A binder to a long, exposed helix has to bury a narrow strip of nonpolar side chains while accommodating the charged groups along its edges. That was the problem posed by the C-terminal helix of ZapA, a bacterial cell division protein.

Target sequence: MAQVDITIHGRRYGISCQDGQEQRVSDLSRYVDERLHDIASAGAAASESHLLVLTTLMLADEIFDLRADLDNLGGQVRNDESAREEEALIIEAIDTLAGRIDTIAKRIQNL

Starting minibinder sequence: NRGLRRLARILRRIVRFLRRQKRIVQRFRRRRARDGPNPADAARDARILATIQTIIAITRGIAATAEEIVANA

Modelled complex:
Amino acid sequence: MAQVDITIHGRRYGISCQDGQEQRVSDLSRYVDERLHDIASAGAAASESHLLVLTTLMLADEIFDLRADLDNLGGQVRNDESAREEEALIIEAIDTLAGRIDTIAKRIQNL
Amino acid sequence: NRGLRRLARILRRIVRFLRRQKRIVQRFRRRRARDGPNPADAARDARILATIQTIIAITRGIAATAEEIVANA
């Protein structure tokens, strides 16, 4: 195990990583910090905690677009009836969550 | 006020992203109904579903934080 010091929005963090991954962790931290700076310079956040949340959302969106593109390549076997139940629950969870978030966005617009 | 408008834009992007994941899951169901079960498809679909479940868990936390931000505005 190795330790890497990274800096994000002026705060230092000690991150444990596997030996040989130190440069990758440093590169990732710079990438994150650049996205955070873009959001901060747009004046979007009231606090450091809110800025980190917004940055995390933007990064997650990018990652999941990339994963959606990759998800056409390989597979792993599961029980068929369990898969159908799980899919139905996931669809319902997505609908509920998307509706909840859409309501928050509409409340902001109506303030 | 500017910060809140940016938050609203991010939240709407999250909604579009979630709805895209829903369409992926619906495609799995349609393919299976049309073509019958296939072990290779089932394994791939299961990996994607596990990823989507992780996305949902993270996004629930994000929604809770966004609700707090709006409530304190």
């Amino acid at each position: 195990m190795a330790q890497v010091d990274i800096t994000i929005h002026g705060r230092r963090y000690g991150i444990s990583c596997q030996d040989g991954q130190e440069q990758r962790v440093s590169d990732l931290s710079r990438y994150v910090d650049e996205r955070l700076h873009d959001i901060a310079s747009a004046g979007a956040a009231a606090s450091e905690s809110h800025l980190l949340v917004l940055t995390t959302l933007m990064l997650a969106d990018e990652i999941f677009d990339l994963r959606a593109d990759l998800d056409n390549l390989g597979g792993q076997v599961r029980n068929d009836e369990s898969a159908r139940e799980e899919e139905a629950l996931i669809i319902e969870a997505i609908d509920t969550l998307a509706g909840r978030i859409d309501t928050i966005a509409k409340r902001i617009q109506n303030l | 006020n500017r910060g809140l408008r940016r938050l609203a834009r991010i939240l709407r992007r999250i909604v579009r992203f979630l709805r895209r994941q829903k369409r992926i899951v619906q495609r799995f169901r349609r393919r299976r109904a049309r073509d019958g079960p296939n072990p290779a498809d089932a394994a791939r679909d299961a990996r994607i579903l596990a990823t989507i479940q992780t996305i949902i868990a993270i996004t629930r936390g994000i929604a809770a934080t966004a609700e707090e931000i709006v409530a304190n505005a």

All structures and outcomes were computational predictions, evaluated at the interface, and none was measured. The 73-residue binder was modelled with two helices lying along the target from about E87 to I108. Each round made substitutions in the baseline, meaning the best design up to that point, and was compared with it.

In round 1, with L18->Y + A43->D, the binder was predicted to hold the target less firmly. L18, on the binder's first helix, had rested against target L97 and A98, while A43, on the second, only grazed target Q76. The variant could not be placed reliably. A bulky, hydroxyl-bearing ring may have suited the aliphatic patch poorly, but its effect was not separated from that of the added charge. Both substitutions were dropped.

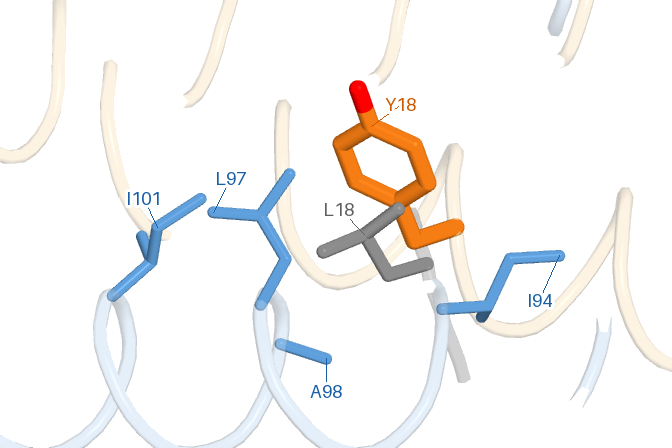
L18->Y near target I94, L97, A98 and I101, with the old side chain gray, the new one orange and target residues blue. Only one of the repeated predictions is pictured each time, with dashes for its possible hydrogen bonds; the text counts only contacts that most of the models share.

In round 2, the T59->L variant ranked above the baseline for predicted binding. This position on the second helix met target L97 both before and after, although the pose shifted. Replacing a short, partly polar side chain with a longer hydrocarbon plausibly gave that leucine a better nonpolar partner. The variant became the baseline.

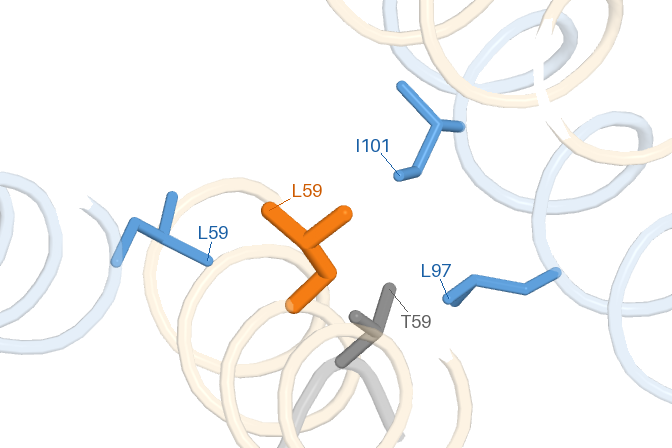
Binder T59->L beside target L59, L97 and I101.

In round 3, once K22->F + R60->Q was introduced, the modelled interaction was severely undermined. Binder K22 had laid its hydrocarbon stem against target I91 and I94 and formed a salt bridge with D95, and binder R60 had touched target L97. No dependable binding mode emerged for the variant. Phenylalanine cannot pair with an aspartate, which offered one explanation, although R60->Q could also have contributed. The baseline stood.

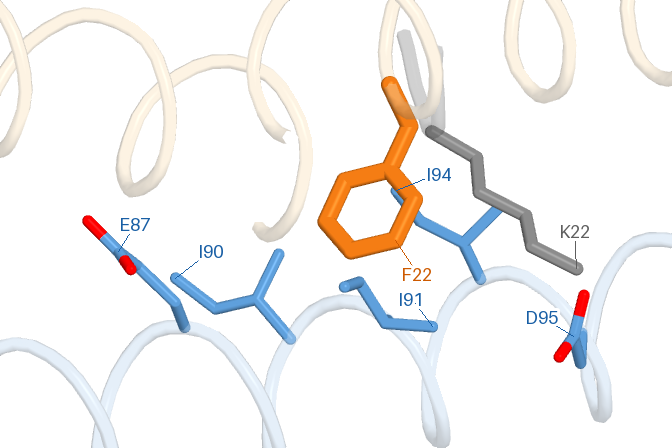
K22->F, with the variant laid onto the earlier pose, near target E87, I90, I91, I94 and D95.

In round 4, predicted binding after R29->K was on par with that of the baseline. R29, late in the first helix, had lain against target E87. The lysine kept the positive charge but found no consistent partner, and in the shifted pose binder F28 met E87 instead. That contact may have offset the loss. The substitution was not retained.

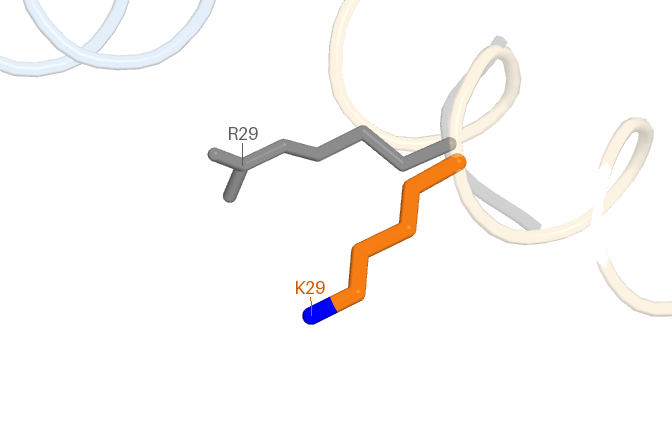
R29->K, with the old binder laid onto the new pose and no target residue close enough to be drawn.

In round 5, the L7->I + L11->F form performed about as well as the baseline in the prediction. Both positions lay early in the first helix. I7 kept the contact with target I108, and F11 added I108 to the leucine's partners, target I101, I104 and A105. As the pose shifted, binder L4, I14 and A73 reached target I108, I101 and L111, respectively, but binder A63 left R100 and I101. The gains and losses apparently balanced, and neither substitution was kept.

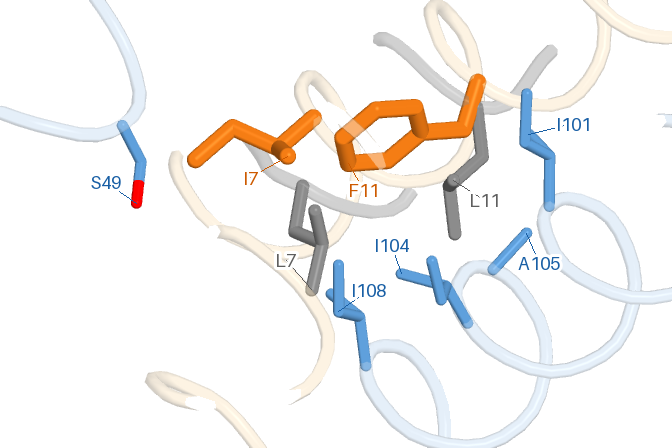
L7->I + L11->F among target S49, I101, I104, A105 and I108.

In round 6, with D45->N + L49->V, the binder was expected to hold the target more firmly. Position 45, early in the second helix, had no consistent contact as either residue. The smaller V49 only brushed target E86, E87 and I90, where leucine had rested on E87 and I90, while binder V25, I52 and I56 all gained contact with I90. D45 had sat near target E87 in the starting model, so removing its charge may have eased repulsion. Alternatively, valine may have let its neighbours settle closer. Both substitutions entered the baseline.

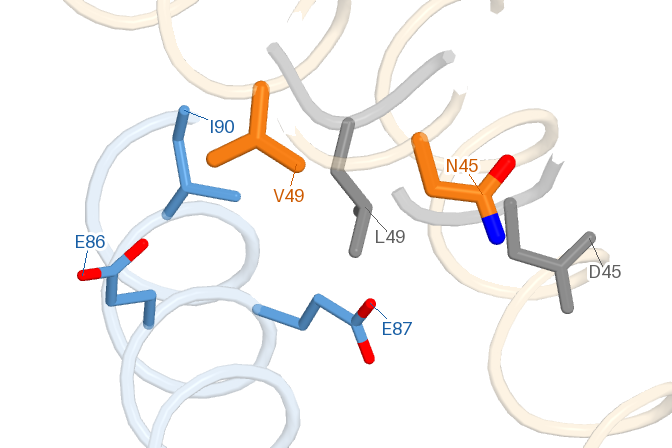
D45->N + L49->V near target E86, E87 and I90.

In round 7, the I48->T + V49->L variant ranked level with the baseline for predicted binding. Binder position 48 lost a faint contact with target F64. The restored leucine sat more fully against target E86, E87 and I90, but binder V25 and I52 left I90, and binder R29 lost a hydrogen bond to the backbone of target R84. The tie suggested that valine was not essential to the preceding gain, although the accompanying threonine prevented a clean test. The baseline kept I48 and V49.

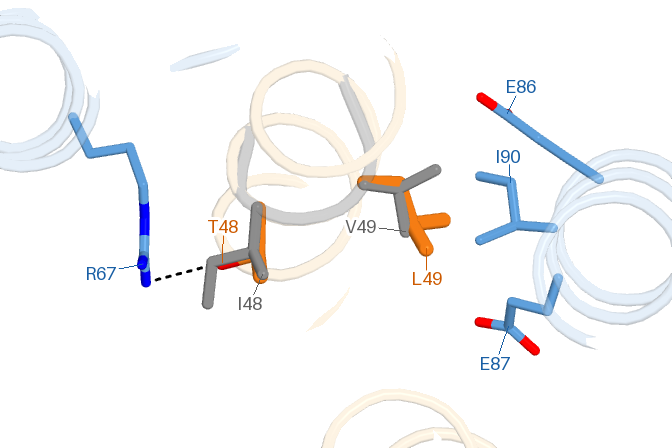
I48->T + V49->L, with the old binder laid onto the new pose, near target R67, E86, E87 and I90.

In round 8, once R9->Q was made, the modelled interaction was essentially preserved. R9, on the first helix, had only skimmed target A42, and glutamine made no lasting contact. The arginine's charge thus appeared to contribute little at this peripheral position. The substitution was set aside.

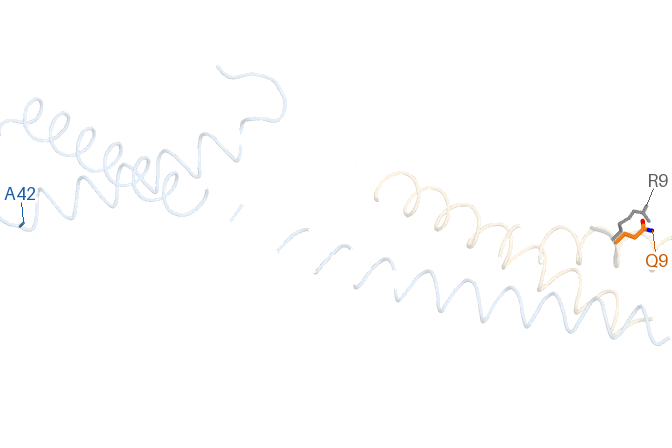
R9->Q near target A42.

In round 9, predicted binding after R60->Q + A63->V was worse than that of the baseline. On the second helix, Q60 still met target L97, and V63 added L97 to the alanine's partners, target R100 and I101. The pose shifted, however. Binder L18 exchanged target A98 for I94, V25 left target I90, and R32 lost a salt bridge with target D80. A branched side chain at 63 may have nudged the helices out of alignment, but R60->Q was never tested alone and could have shared the cost. Both were discarded.

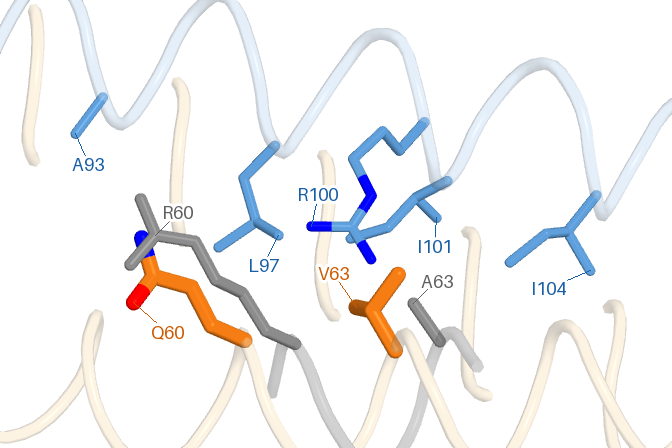
R60->Q + A63->V against target A93, L97, R100, I101 and I104.

In round 10, the V15->I form was computed to perform on a par with the baseline. In the middle of the first helix, isoleucine kept the valine's contacts with target I101 and D102 but lost A98. The two residues share the same branched, nonpolar character, and the extra carbon seemed to offer no advantage. Valine remained.

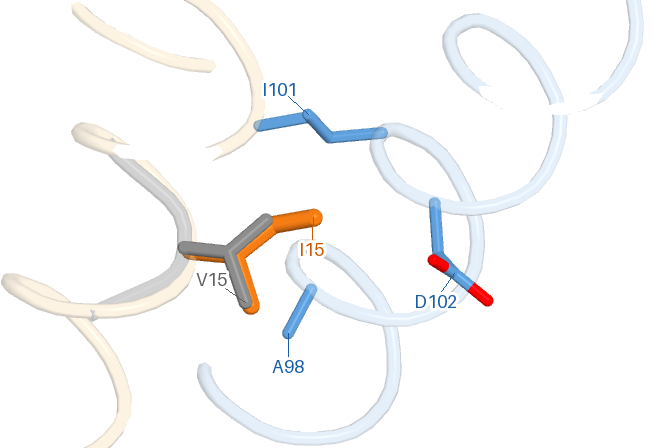
V15->I beside target A98, I101 and D102.

In round 11, with E67->R, the binder was predicted to grip the target less firmly. E67, late in the second helix, had formed a salt bridge with target R100 and lain against I104. The variant adopted a different pose, in which R67 merely grazed target T56. Charge reversal would have turned attraction to R100 into repulsion, a likely reason for the move. The glutamate was retained.

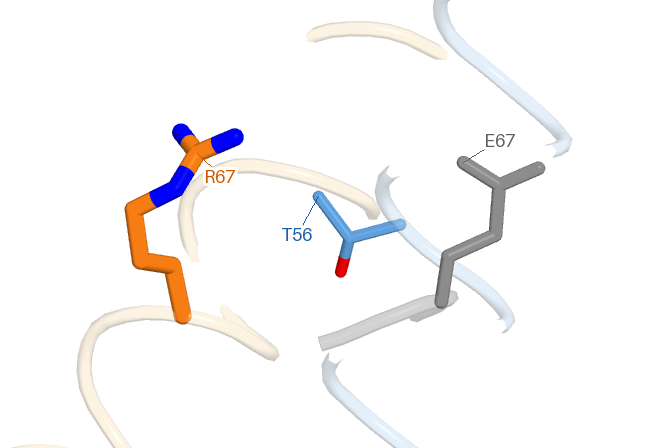
E67->R, with the old binder laid onto the new pose, near target T56.

In round 12, the I52->M variant outranked the baseline for predicted binding. Methionine kept the same partners for the second helix, target I90 and I94. Elsewhere, binder N45 gained a hydrogen bond to target E87, F28 came against E87 and V49 against E86, while V25 left target I90 and R32 lost its salt bridge with target D80. The flexible, unbranched side chain may have fitted the isoleucines more comfortably and helped the binder settle around E87. This variant became the baseline.

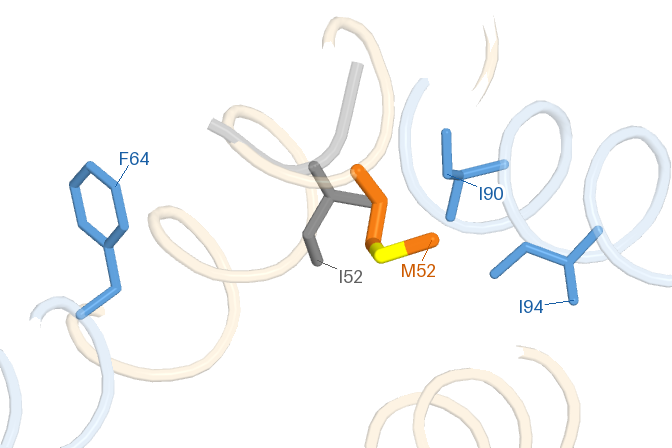
I52->M near target F64, I90 and I94.

In round 13, once A40->V + A42->G was introduced, the modelled interaction remained much as in the baseline. Neither alanine, at the start of the second helix, had a regular partner. V40 reached target N72, and G42 stayed out of contact. A nonpolar touch on a polar residue probably offered little, and the pair was not carried forward.

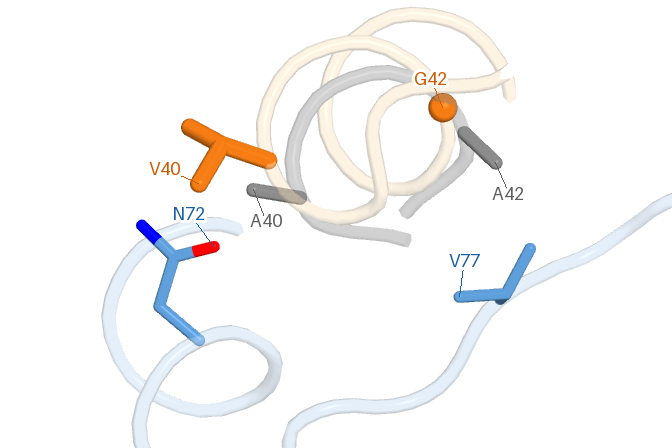
A40->V + A42->G near target N72 and V77.

In round 14, predicted binding after R29->L was far worse than that of the baseline. Binder R29 had by then formed a salt bridge with target E87 and also lay against A88. With leucine, the complex could not be modelled with any certainty. Lysine had been tolerated in an earlier baseline without a lasting contact, so the position seemed to need positive charge near this acidic stretch more than one particular bridge. Arginine stayed.

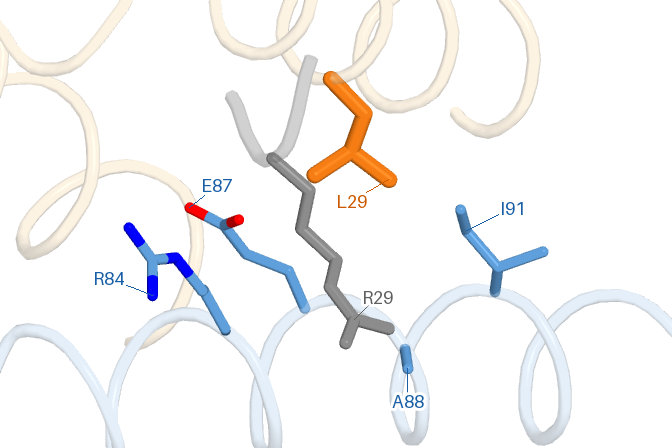
R29->L near target R84, E87, A88 and I91.

In round 15, the A63->K form performed far worse than the baseline in the prediction. Binder A63 had sat against target R100, whereas K63 lay against target T56, A60 and F64 in a different pose. A long, positive side chain probably could not occupy a tight spot beside an arginine. A shortage of room would also fit the decline seen with the valine-containing pair in round 9. Alanine was kept.

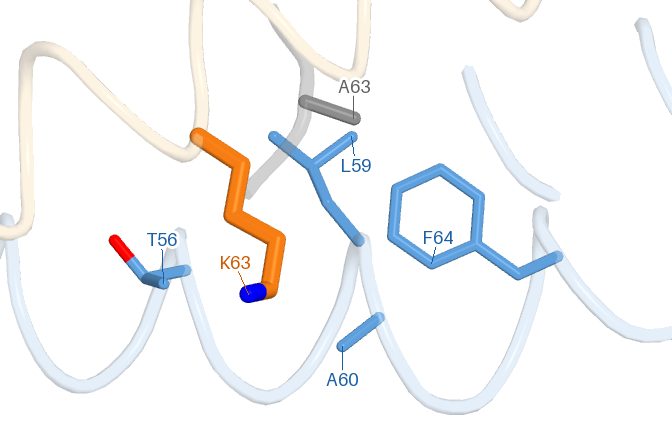
A63->K, with the old binder laid onto the new pose, near target T56, L59, A60 and F64.

In round 16, with Q53->S, the binder was expected to hold the target about as firmly as before. Q53, on the second helix, had leaned on target I90, which the shorter serine scarcely reached in the shifted pose. The glutamine's contact therefore appeared dispensable. The baseline was unchanged.

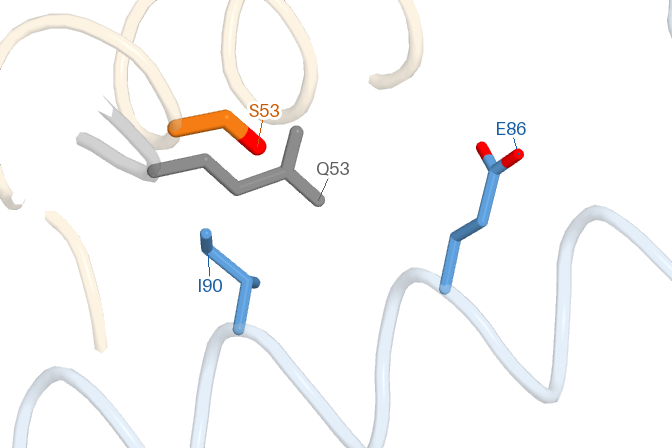
Q53->S beside target E86 and I90.

In round 17, the R9->S variant ranked equally with the baseline for predicted binding. Neither side chain engaged the target consistently, and the loss of the contact between binder R29 and target A88 carried no evident cost. As with glutamine, position 9 seemed tolerant of a neutral polar residue. The substitution was not adopted.

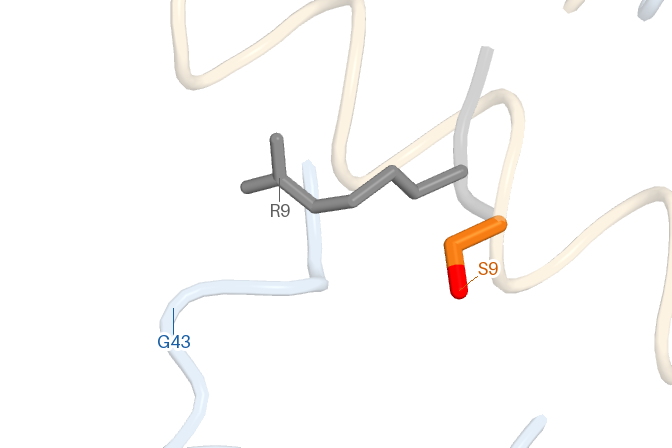
R9->S near target G43.

The best design overall was that of round 12, which carried D45->N + L49->V + I52->M + T59->L, all on the second helix. Its interface was modelled with confidence, and its predicted binding ranked far above that of the starting design.

Final sequence: NRGLRRLARILRRIVRFLRRQKRIVQRFRRRRARDGPNPADAARNARIVATMQTIIAILRGIAATAEEIVANA

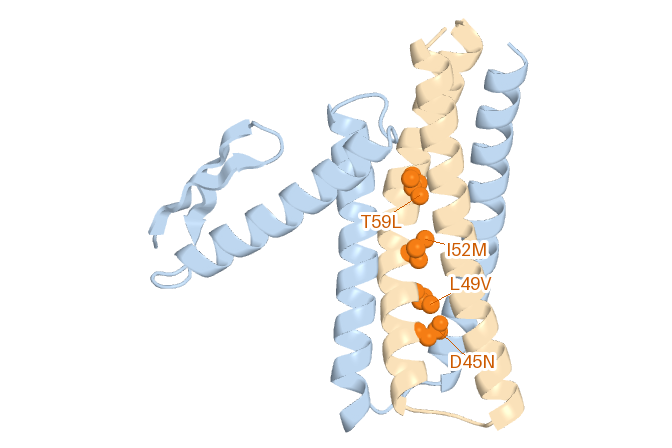
The whole final complex, with the target pale blue, the binder pale orange and side chains that differ from the start as orange spheres.

For this target, the predictions favored a nonpolar core bordered by complementary charges. Binder L7, L11, V15 and L18 on the first helix, with M52, I56, L59 and V70 on the second, covered the target's hydrophobic strip from I90 to I108. Leucine was preferred to threonine at 59, and methionine to isoleucine at 52, whereas added bulk at 11 or 15 brought no net gain. Along the edges, the favored design paired binder K22 with target D95 and binder E67 with target R100, and met target E87 with positive R29 and R32 and neutral N45. Binder positions 9, 40, 42 and 53 tolerated the changes tried.

The predictions argued against a positive side chain at binder 63 or 67, facing target R100, and against leucine in place of the basic residue at 29. Less certainly, because these substitutions came in pairs, they also discouraged aromatic rings at 18 and 22, glutamine at 60, and even the modest enlargement of A63 to valine.